# Side-chain swaps in a minibinder for the DNA polymerase III chi subunit

The target was the DNA polymerase III chi subunit from Fluviicoccus.

Target sequence: MTVSRASFYLLKQDSPERLMQTACRLAARAVAEGKTLFIQTRDEAQAAALDEWLWSFPAESFLPHQRIGVDDVLSAPVRFGPKSAAPFGDICLNVSSRPVEHPERYQRVLELFAPDDASRQAARQRWQNYKQLGFSLDHNEV

Starting binder: DEELERSFERALAAWRELVEAAIEDPDVEERVRERQRKMLEKLDRLPEDKREEKRRKFERAVEEAEAKLAARREAARQ

This is the structural model for those sequences.
């Protein structure tokens, strides 16, 4: 059986900008590795903000991306929104603070969380859930 | 530079795909214009020595897309 992985990324600063910048860097890395990526956002407002960030950052890359429900005609390796489309992505990047739906369907889940006490507690609960599902786990600070 | 060129070519190809969809479905034209604007804004943020050729290539693609859409509208009137 293949063991799925969940990697947790603690943001060093509690800011929406740090969250978005980190998400863009991880997306660029995933695409550079030839992987497809679903980014689970909290809501449509966060998806719209992420779209702006993906156009701007990285500065010297035209990172191919597609907002679900808006750019559905496209077929980009990075797709994002509050709801998952039909199964898509080698990797799921969670910026939503909500659990990832069907996390076992991805090769890897990337969990971003903020340093405040509530966000840390929510992240610990998701960590425990992945552990009970038999995921391989690691953590980083960003 | 090679990654920048590859990513630009992918973005251009995606935009052209959107143009083709707009030929079939006029409701998609708003998305074409929005992504066109984003492409131009992104190109303008590139360092000068990396910008000019890509901007010219994209502007030619825009002229081609406008001609295709105009031809479609003319054919529909007949």
């Amino acid at each position: 059986m293949t063991v799925s992985r969940a990697s947790f990324y603690l943001l060093k600063q509690d800011s929406p900008e740090r969250l978005m910048q980190t998400a863009c860097r991880l997306a660029a890395r995933a695409v550079a590795e030839g992987k497809t990526l679903f980014i689970q956002t909290r809501d449509e407002a966060q998806a719209a903000a992420l779209d702006e960030w993906l156009w701007s950052f990285p500065a010297e890359s035209f990172l191919p991306h597609q907002r679900i429900g808006v750019d559905d005609v496209l077929s980009a390796p990075v797709r994002f929104g509050p709801k998952s489309a039909a199964p898509f992505g080698d990797i799921c990047l969670n910026v939503s603070s909500r659990p990832v739906e069907h996390p076992e369907r991805y090769q890897r889940v990337l969990e971003l969380f903020a340093p405040d006490d509530a966000s840390r507690q929510a992240a610990r609960q998701r960590w425990q859930n992945y552990k009970q599902l038999g995921f391989s786990l690691d953590h980083n600070e960003v | 530079d090679e990654e920048l060129e590859r990513s630009f070519e992918r973005a251009l190809a995606a935009w052209r795909e959107l143009v083709e969809a707009a030929i079939e479905d006029p409701d998609v034209e708003e998305r074409v214009r929005e992504r066109q604007r984003k492409m131009l804004e992104k190109l303008d943020r590139l360092p000068e020595d990396k910008r000019e050729e890509k901007r010219r290539k994209f502007e030619r693609a825009v002229e081609e897309a406008e001609a295709k859409l105009a031809a479609r509208r003319e054919a529909a009137r007949q």

All structures and outcomes here were computed, and none was measured in an experiment.

## The edge around target D71

The first design put R31K+L43A into the starting binder. R31, on helix 2, lay against target V70 and formed a salt bridge with D71, while L43 rested on target F62. Predicted affinity decreased. K31 kept the salt bridge but lost V70, and A43 still reached F62, so the shorter side chains may simply have covered less surface.

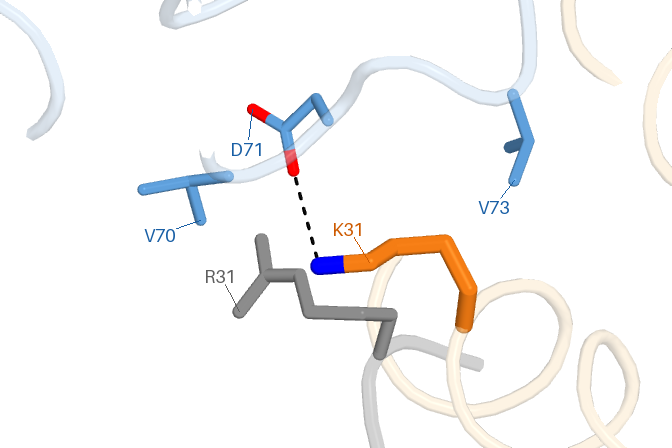
R31K near target V70, D71 and V73, with the old side chain gray, the new one orange and target residues blue. The close-ups each come from a single predicted structure, whose polar contacts are dashed; the text follows the consensus of the predictions, so the two can differ.

The starting binder remained the parent for L18Y+K38R. L18, on helix 1, touched target V73 and L74, and K38 paired with target E52 beside W55. Computed binding went up, making this the new parent. Y18 kept both hydrophobic contacts and added a hydrogen bond to D71, while R38 did what lysine had done. Tyrosine plausibly suited a spot where nonpolar side chains meet a carboxylate, though neither swap was tested alone.

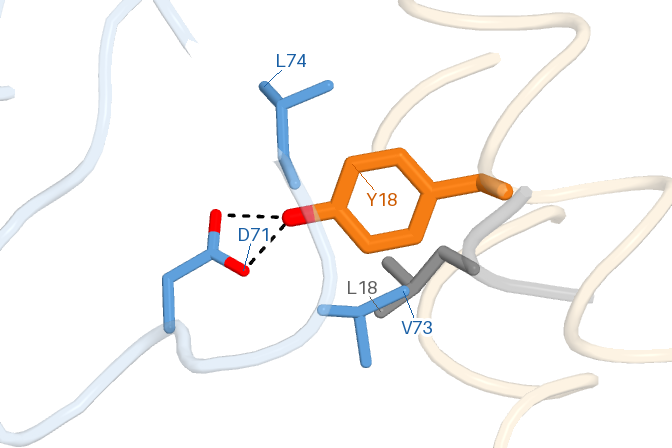
L18Y beside target D71, V73 and L74.

Next came E3L+E17L+R31W. In the parent, E3 touched target A32, E17 lay on L74, and R31 bonded to the V70 backbone and the D71 carboxylate. This design was expected to be a much weaker binder. L3 spread onto target A28 and R29, and W31 lay across D71, V73 and L74, but L17 had no steady partner. The added packing perhaps failed to repay the lost salt bridge and the loosened hold of binder L4 and S7 on F62.

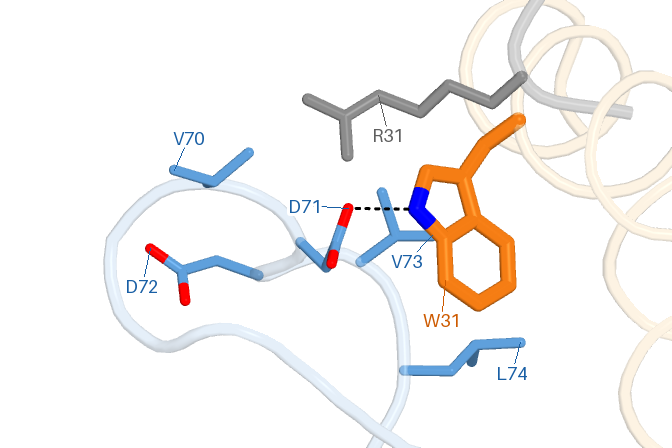
R31W beside target V70, D71, V73 and L74.

E17G+L43E replaced binder residues that touched target L74 and F62, respectively. Predicted affinity fell sharply, and no reliable bound arrangement emerged. Glycine can destabilize a helix, and a charge next to the F62 ring would be costly to bury; either could have been responsible.

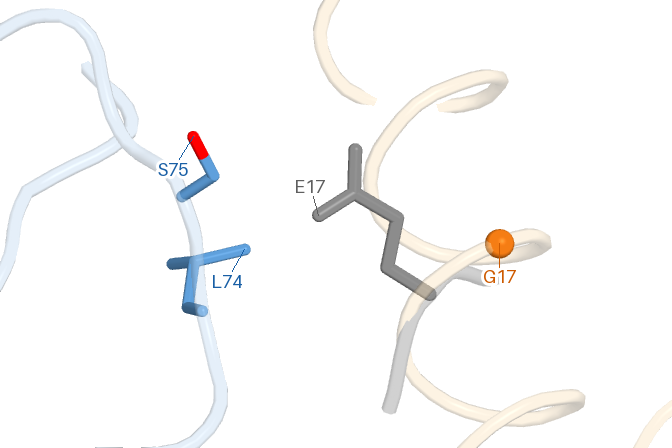
E17G, overlaid on the parent's pose, near target L74 and S75.

In E17H+R38A+R45M, the outgoing E17 touched target L74, R38 paired with E52 and leaned on W55, and R45 only grazed W55 and S56. Computed binding dropped steeply, leaving the binder's position uncertain. Alanine could supply neither the charge nor the reach of R38, a possible cause among three changes.

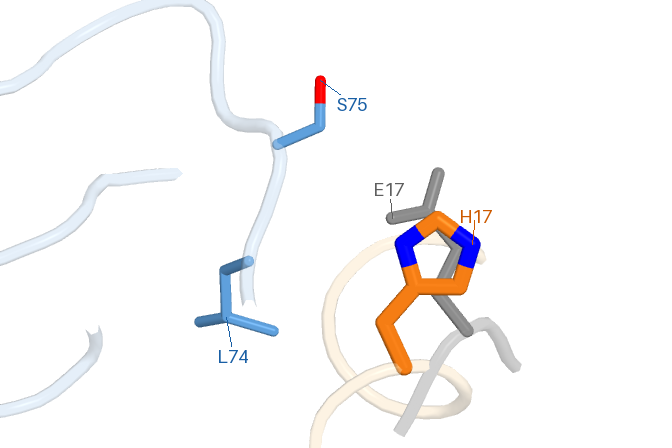
E17H near target L74 and S75.

Y18R+R31H changed two binder residues that bonded to target D71, with Y18 also covering V73 and L74 and R31 reaching the V70 backbone. The result was expected to be a far weaker binder and could not be placed with confidence. Losing the ring and a dependable positive charge together may have undone this edge.

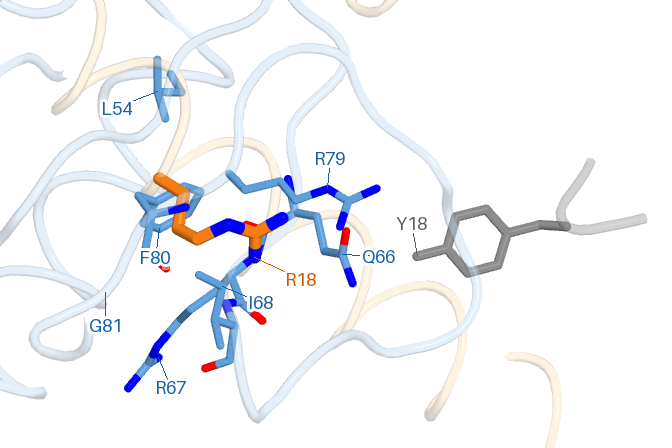
Y18R, overlaid on the parent's pose, with target Q66, R67, I68 and R79 among the residues drawn.

## Helix 1 and the target's P64 patch

S7T+A11I+R31A altered two small binder residues that sat on target F62, S7 also bonding to its backbone, and removed the R31 links to V70 and D71. Predicted affinity decreased greatly, and the complex had no convincing geometry. Branched side chains may have crowded F62, although the loss of arginine confounded that reading.

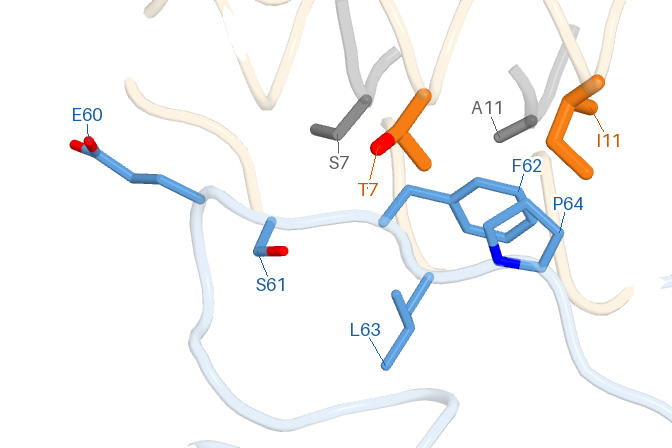
S7T and A11I around target S61, F62 and P64.

R10W+A14L+R38K followed. Binder R10 lay on target V31 and P64, A14 touched P64, and R38 paired with E52 beside W55. Predicted affinity increased, and this design became the parent. W10 kept the old contacts and added P77, L14 extended to L74 and A76, and the restored K38 retained the salt bridge. The larger nonpolar side chains probably filled this proline-rich patch more completely, though their separate contributions were unknown.

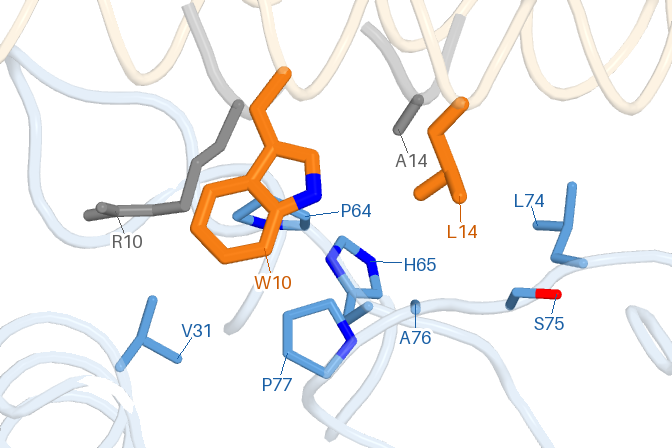
A14L and R10W among target V31, P64, L74, A76 and P77.

The parent then received W10R+R31L+M39N. W10 covered target V31, P64 and P77, R31 now only brushed V70 and D71, and M39 lay against W55 and F62. Computed binding went far down, with no trustworthy placement of the binder. Putting polar groups at two hydrophobic contacts was a likely cause.

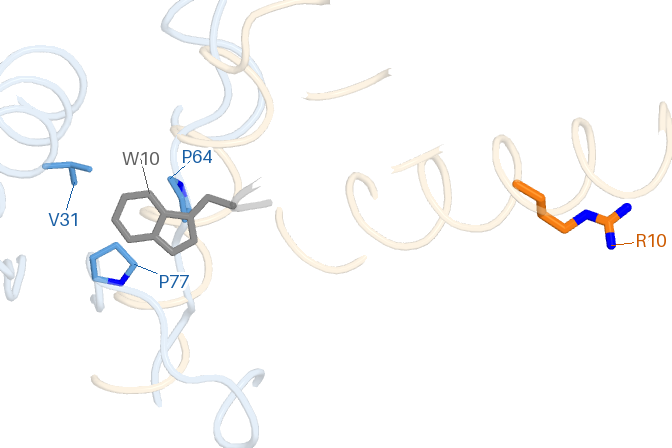
W10R, overlaid on the parent's pose, near target V31, P64 and P77.

E17Y+M39W exchanged a glutamate that now bonded to the target S75 backbone and the methionine on W55 and F62. A much weaker binder was expected. Y17 found no lasting contact. W39 still touched both rings, but binder L4, W10 and L14 lost F62, P64 and A76, respectively, suggesting that its bulk had nudged helix 1 aside.

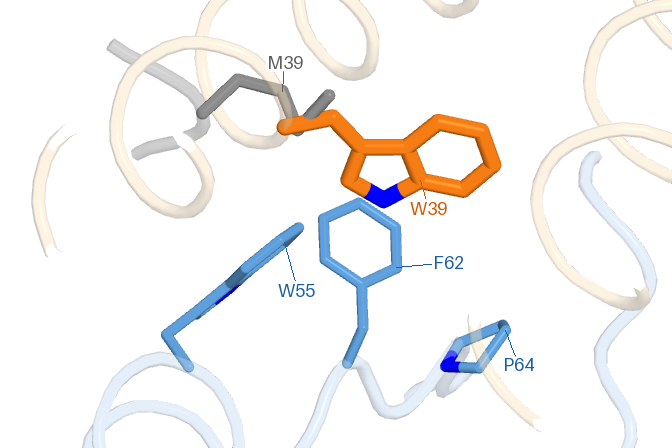
M39W beside target W55, F62 and P64.

## Helix 2 along target W55 and F62

R31V+K42R+K50R involved three basic binder residues. R31 skimmed target V70 and D71, and K50, on helix 3, paired with E60. K42 lay on W55 and F62 while bonding to the backbone of W55, P58, A59 and S61. Predicted affinity decreased markedly despite two conservative swaps. V31 touched D71, R50 lost the salt bridge, and R42 gave up the P58 bond and the W55 packing. Lysine's compact ammonium group may have fitted that cluster of carbonyls better than a flat guanidinium.

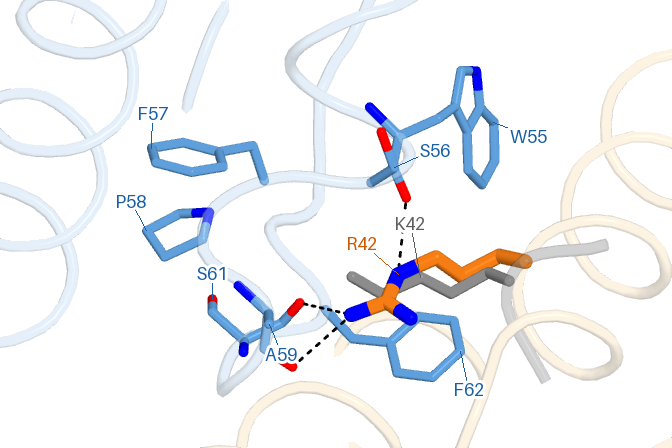
K42R beside target W55, P58, A59, S61 and F62.

Before L14K+R35E+R45K, binder L14 touched target P64, L74 and A76, and R45 bonded to the W55 backbone beside S56. R35 lay on W55 and L74, bonded to the H65 backbone and paired with D71. Computed binding went down a long way. K14 picked up a D71 salt bridge but left P64 and A76, K45 bonded to S56, and E35 scarcely reached W55. Reversing the charge near D71 and thinning the nonpolar patch probably both hurt.

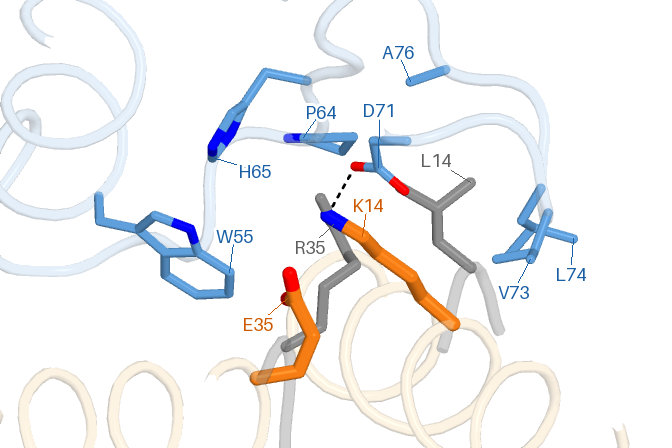
L14K and R35E among target W55, P64, H65, D71 and L74.

F8G+M39Q+L46V changed three binder residues that surrounded target F62, with M39 also touching W55. The design was expected to bind far more weakly, and its docking was unresolved. Each swap removed bulk or added polarity, which likely dismantled the pocket for that ring.

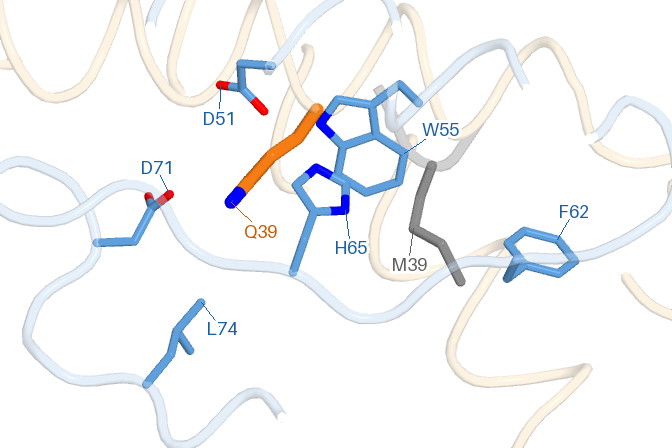
M39Q, overlaid on the parent's pose, near target W55, F62 and H65.

L14F+R35W placed aromatics where leucine had met target P64, L74 and A76, and arginine had met W55, H65, D71 and L74. There was a large decrease in predicted affinity. F14 kept the leucine's contacts and added S75, while W35 rested on W55 and P64 without the H65 or D71 bonds. Packing apparently could not substitute for arginine's polar links.

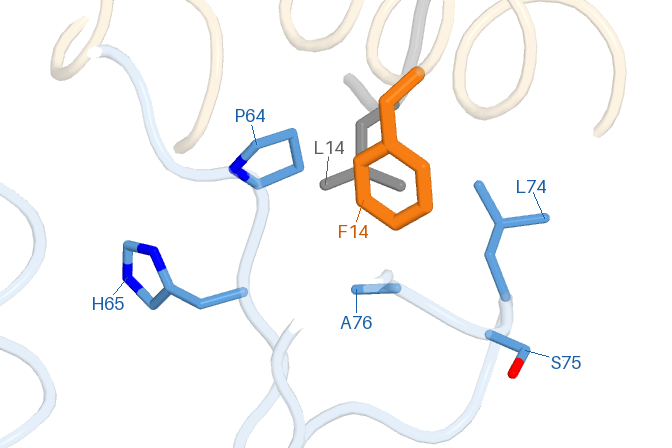
L14F beside target P64, L74, S75 and A76.

E17R+K42F+K50D replaced the binder's partners for the target S75 backbone, the backbone between W55 and S61, and E60, in that order. Computed binding fell heavily. The binder shifted, with R17 bonding to the V73 backbone, F42 merely resting on S61 and F62, and D50 making no steady contact. Binder L4 and F8 also left F62. Phenylalanine cannot donate lysine's hydrogen bonds, and aspartate would repel E60, so that end probably lost its anchors.

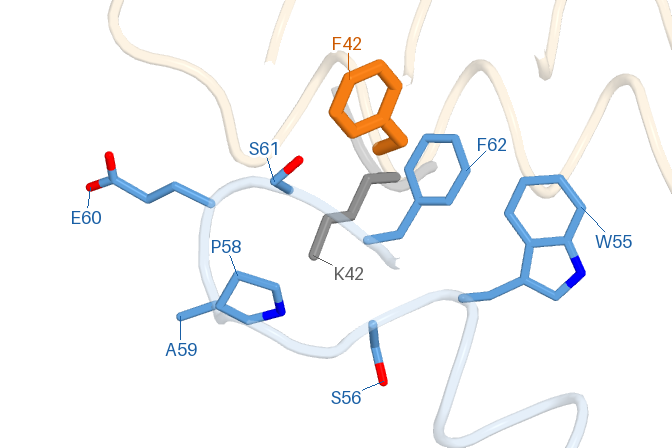
K42F beside target W55, P58, A59, S61 and F62.

W10F+R35F took out the tryptophan on target V31, P64 and P77 and the arginine spanning W55, H65, D71 and L74. This design was expected to be a weaker binder. F10 retained only P64 and F35 only W55. The smaller ring seemed too short to span the patch, and position 35 again lacked its polar bonds.

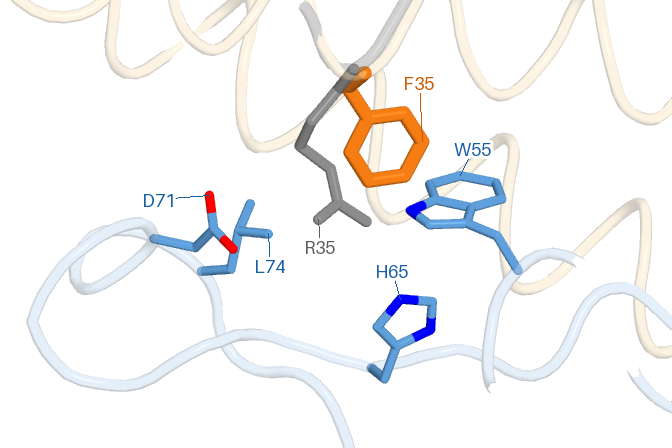
R35F near target W55, H65, D71 and L74.

## The margins of the interface

In R31H+P47Y, the old arginine lightly touched target V70 and D71, and the proline, in the loop after helix 2, lay against E60. Predicted affinity decreased steeply, and no dependable complex was obtained. Such modest contacts did not explain the size of the loss, though proline may have helped shape the loop.

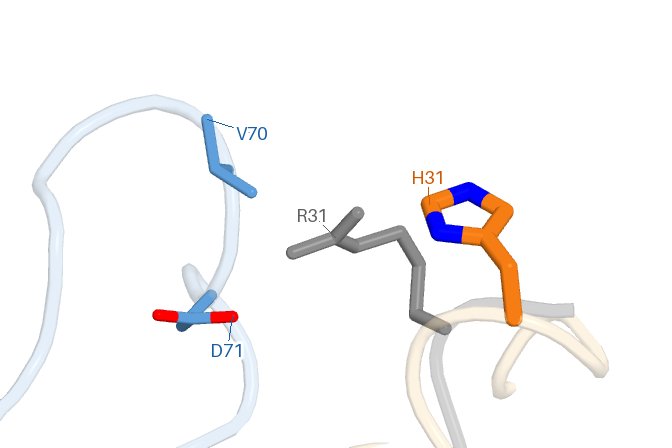
R31H near target V70 and D71.

L14K+L43A+R45W altered binder L14 on target P64, L74 and A76, L43 on F62, and R45 at W55 and S56. Computed binding went down substantially. The binder moved: K14 had no stable partner, A43 hardly met F62, W45 lay on A59, and Y18 lost its packing on D71 and V73. Removing leucines from two hydrophobic patches may have let it slide.

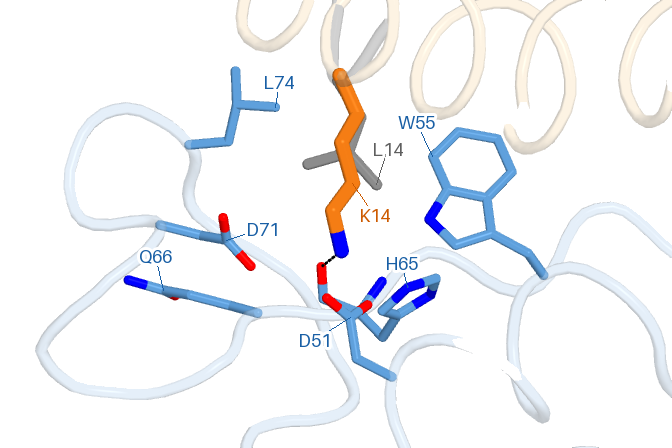
L14K near target W55, H65, D71 and L74, with the parent overlaid on this design's pose.

W15F+E34K+K54L changed one residue on each binder helix, none of which had a steady target contact. Predicted affinity increased, and the swaps were kept. F15 and K34 still made no steady contact, and L54 just brushed target F62. The contacts did not explain the gain; better internal packing or a more positive charge on helix 2 might have contributed.

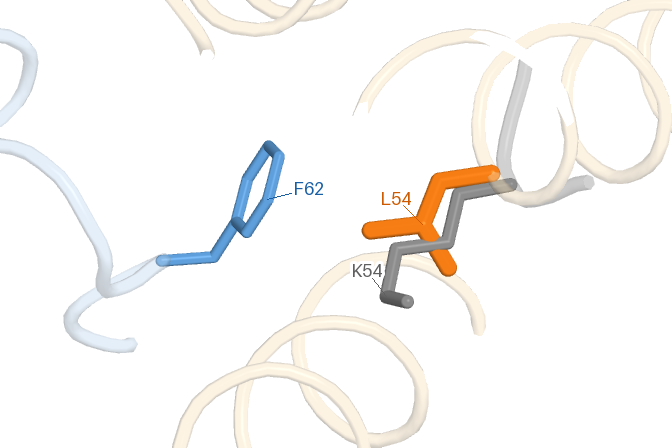
K54L near target F62.

## The complex and the target's preferences

That design was the best overall, carrying R10W, A14L, W15F, L18Y, E34K and K54L, with position 38 back at lysine. It was expected to be a much stronger binder than the starting one, and its interface was modelled with confidence.

Final binder: DEELERSFEWALALFREYVEAAIEDPDVEERVRKRQRKMLEKLDRLPEDKREELRRKFERAVEEAEAKLAARREAARQ

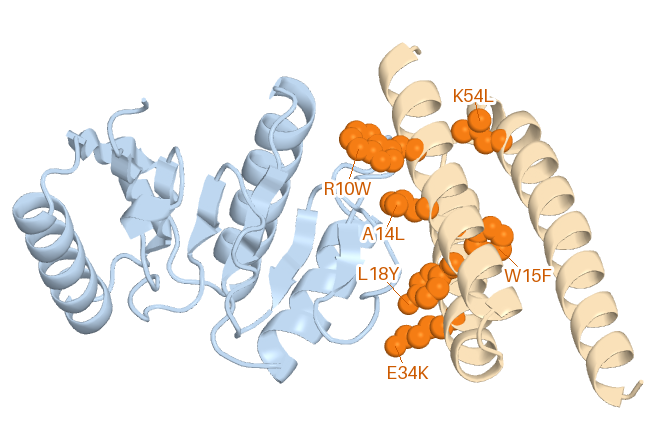
The whole final complex, with the target pale blue, the binder pale orange and side chains that differ from the start as orange spheres.

Because swaps always came in groups, the preferences at single positions are inferences. The predictions favor a hydrophobic pocket for target F62, built from binder L4, F8, M39, L43 and L46, with small residues at 7 and 11. They favor tryptophan at binder position 10 and leucine at 14 over the target's P64 patch, and tyrosine at 18, where it can cover V73 and L74 while bonding to D71.

Along helix 2, they favor long basic side chains: R35 for target D71 and the H65 backbone, lysine or arginine at 38 for E52, and lysine specifically at 42 for the backbone from W55 to S61. Binder K50 completes the set by pairing with target E60. Binder E17 and R31 also seem worth keeping, since every design that replaced either lost computed binding.

The predictions disfavor charged or polar replacements in the F62 pocket or at binder position 14, extra bulk at 39, acids facing target D71 or E60, and aromatic rings in place of the hydrogen-bonding side chains at 35 and 42.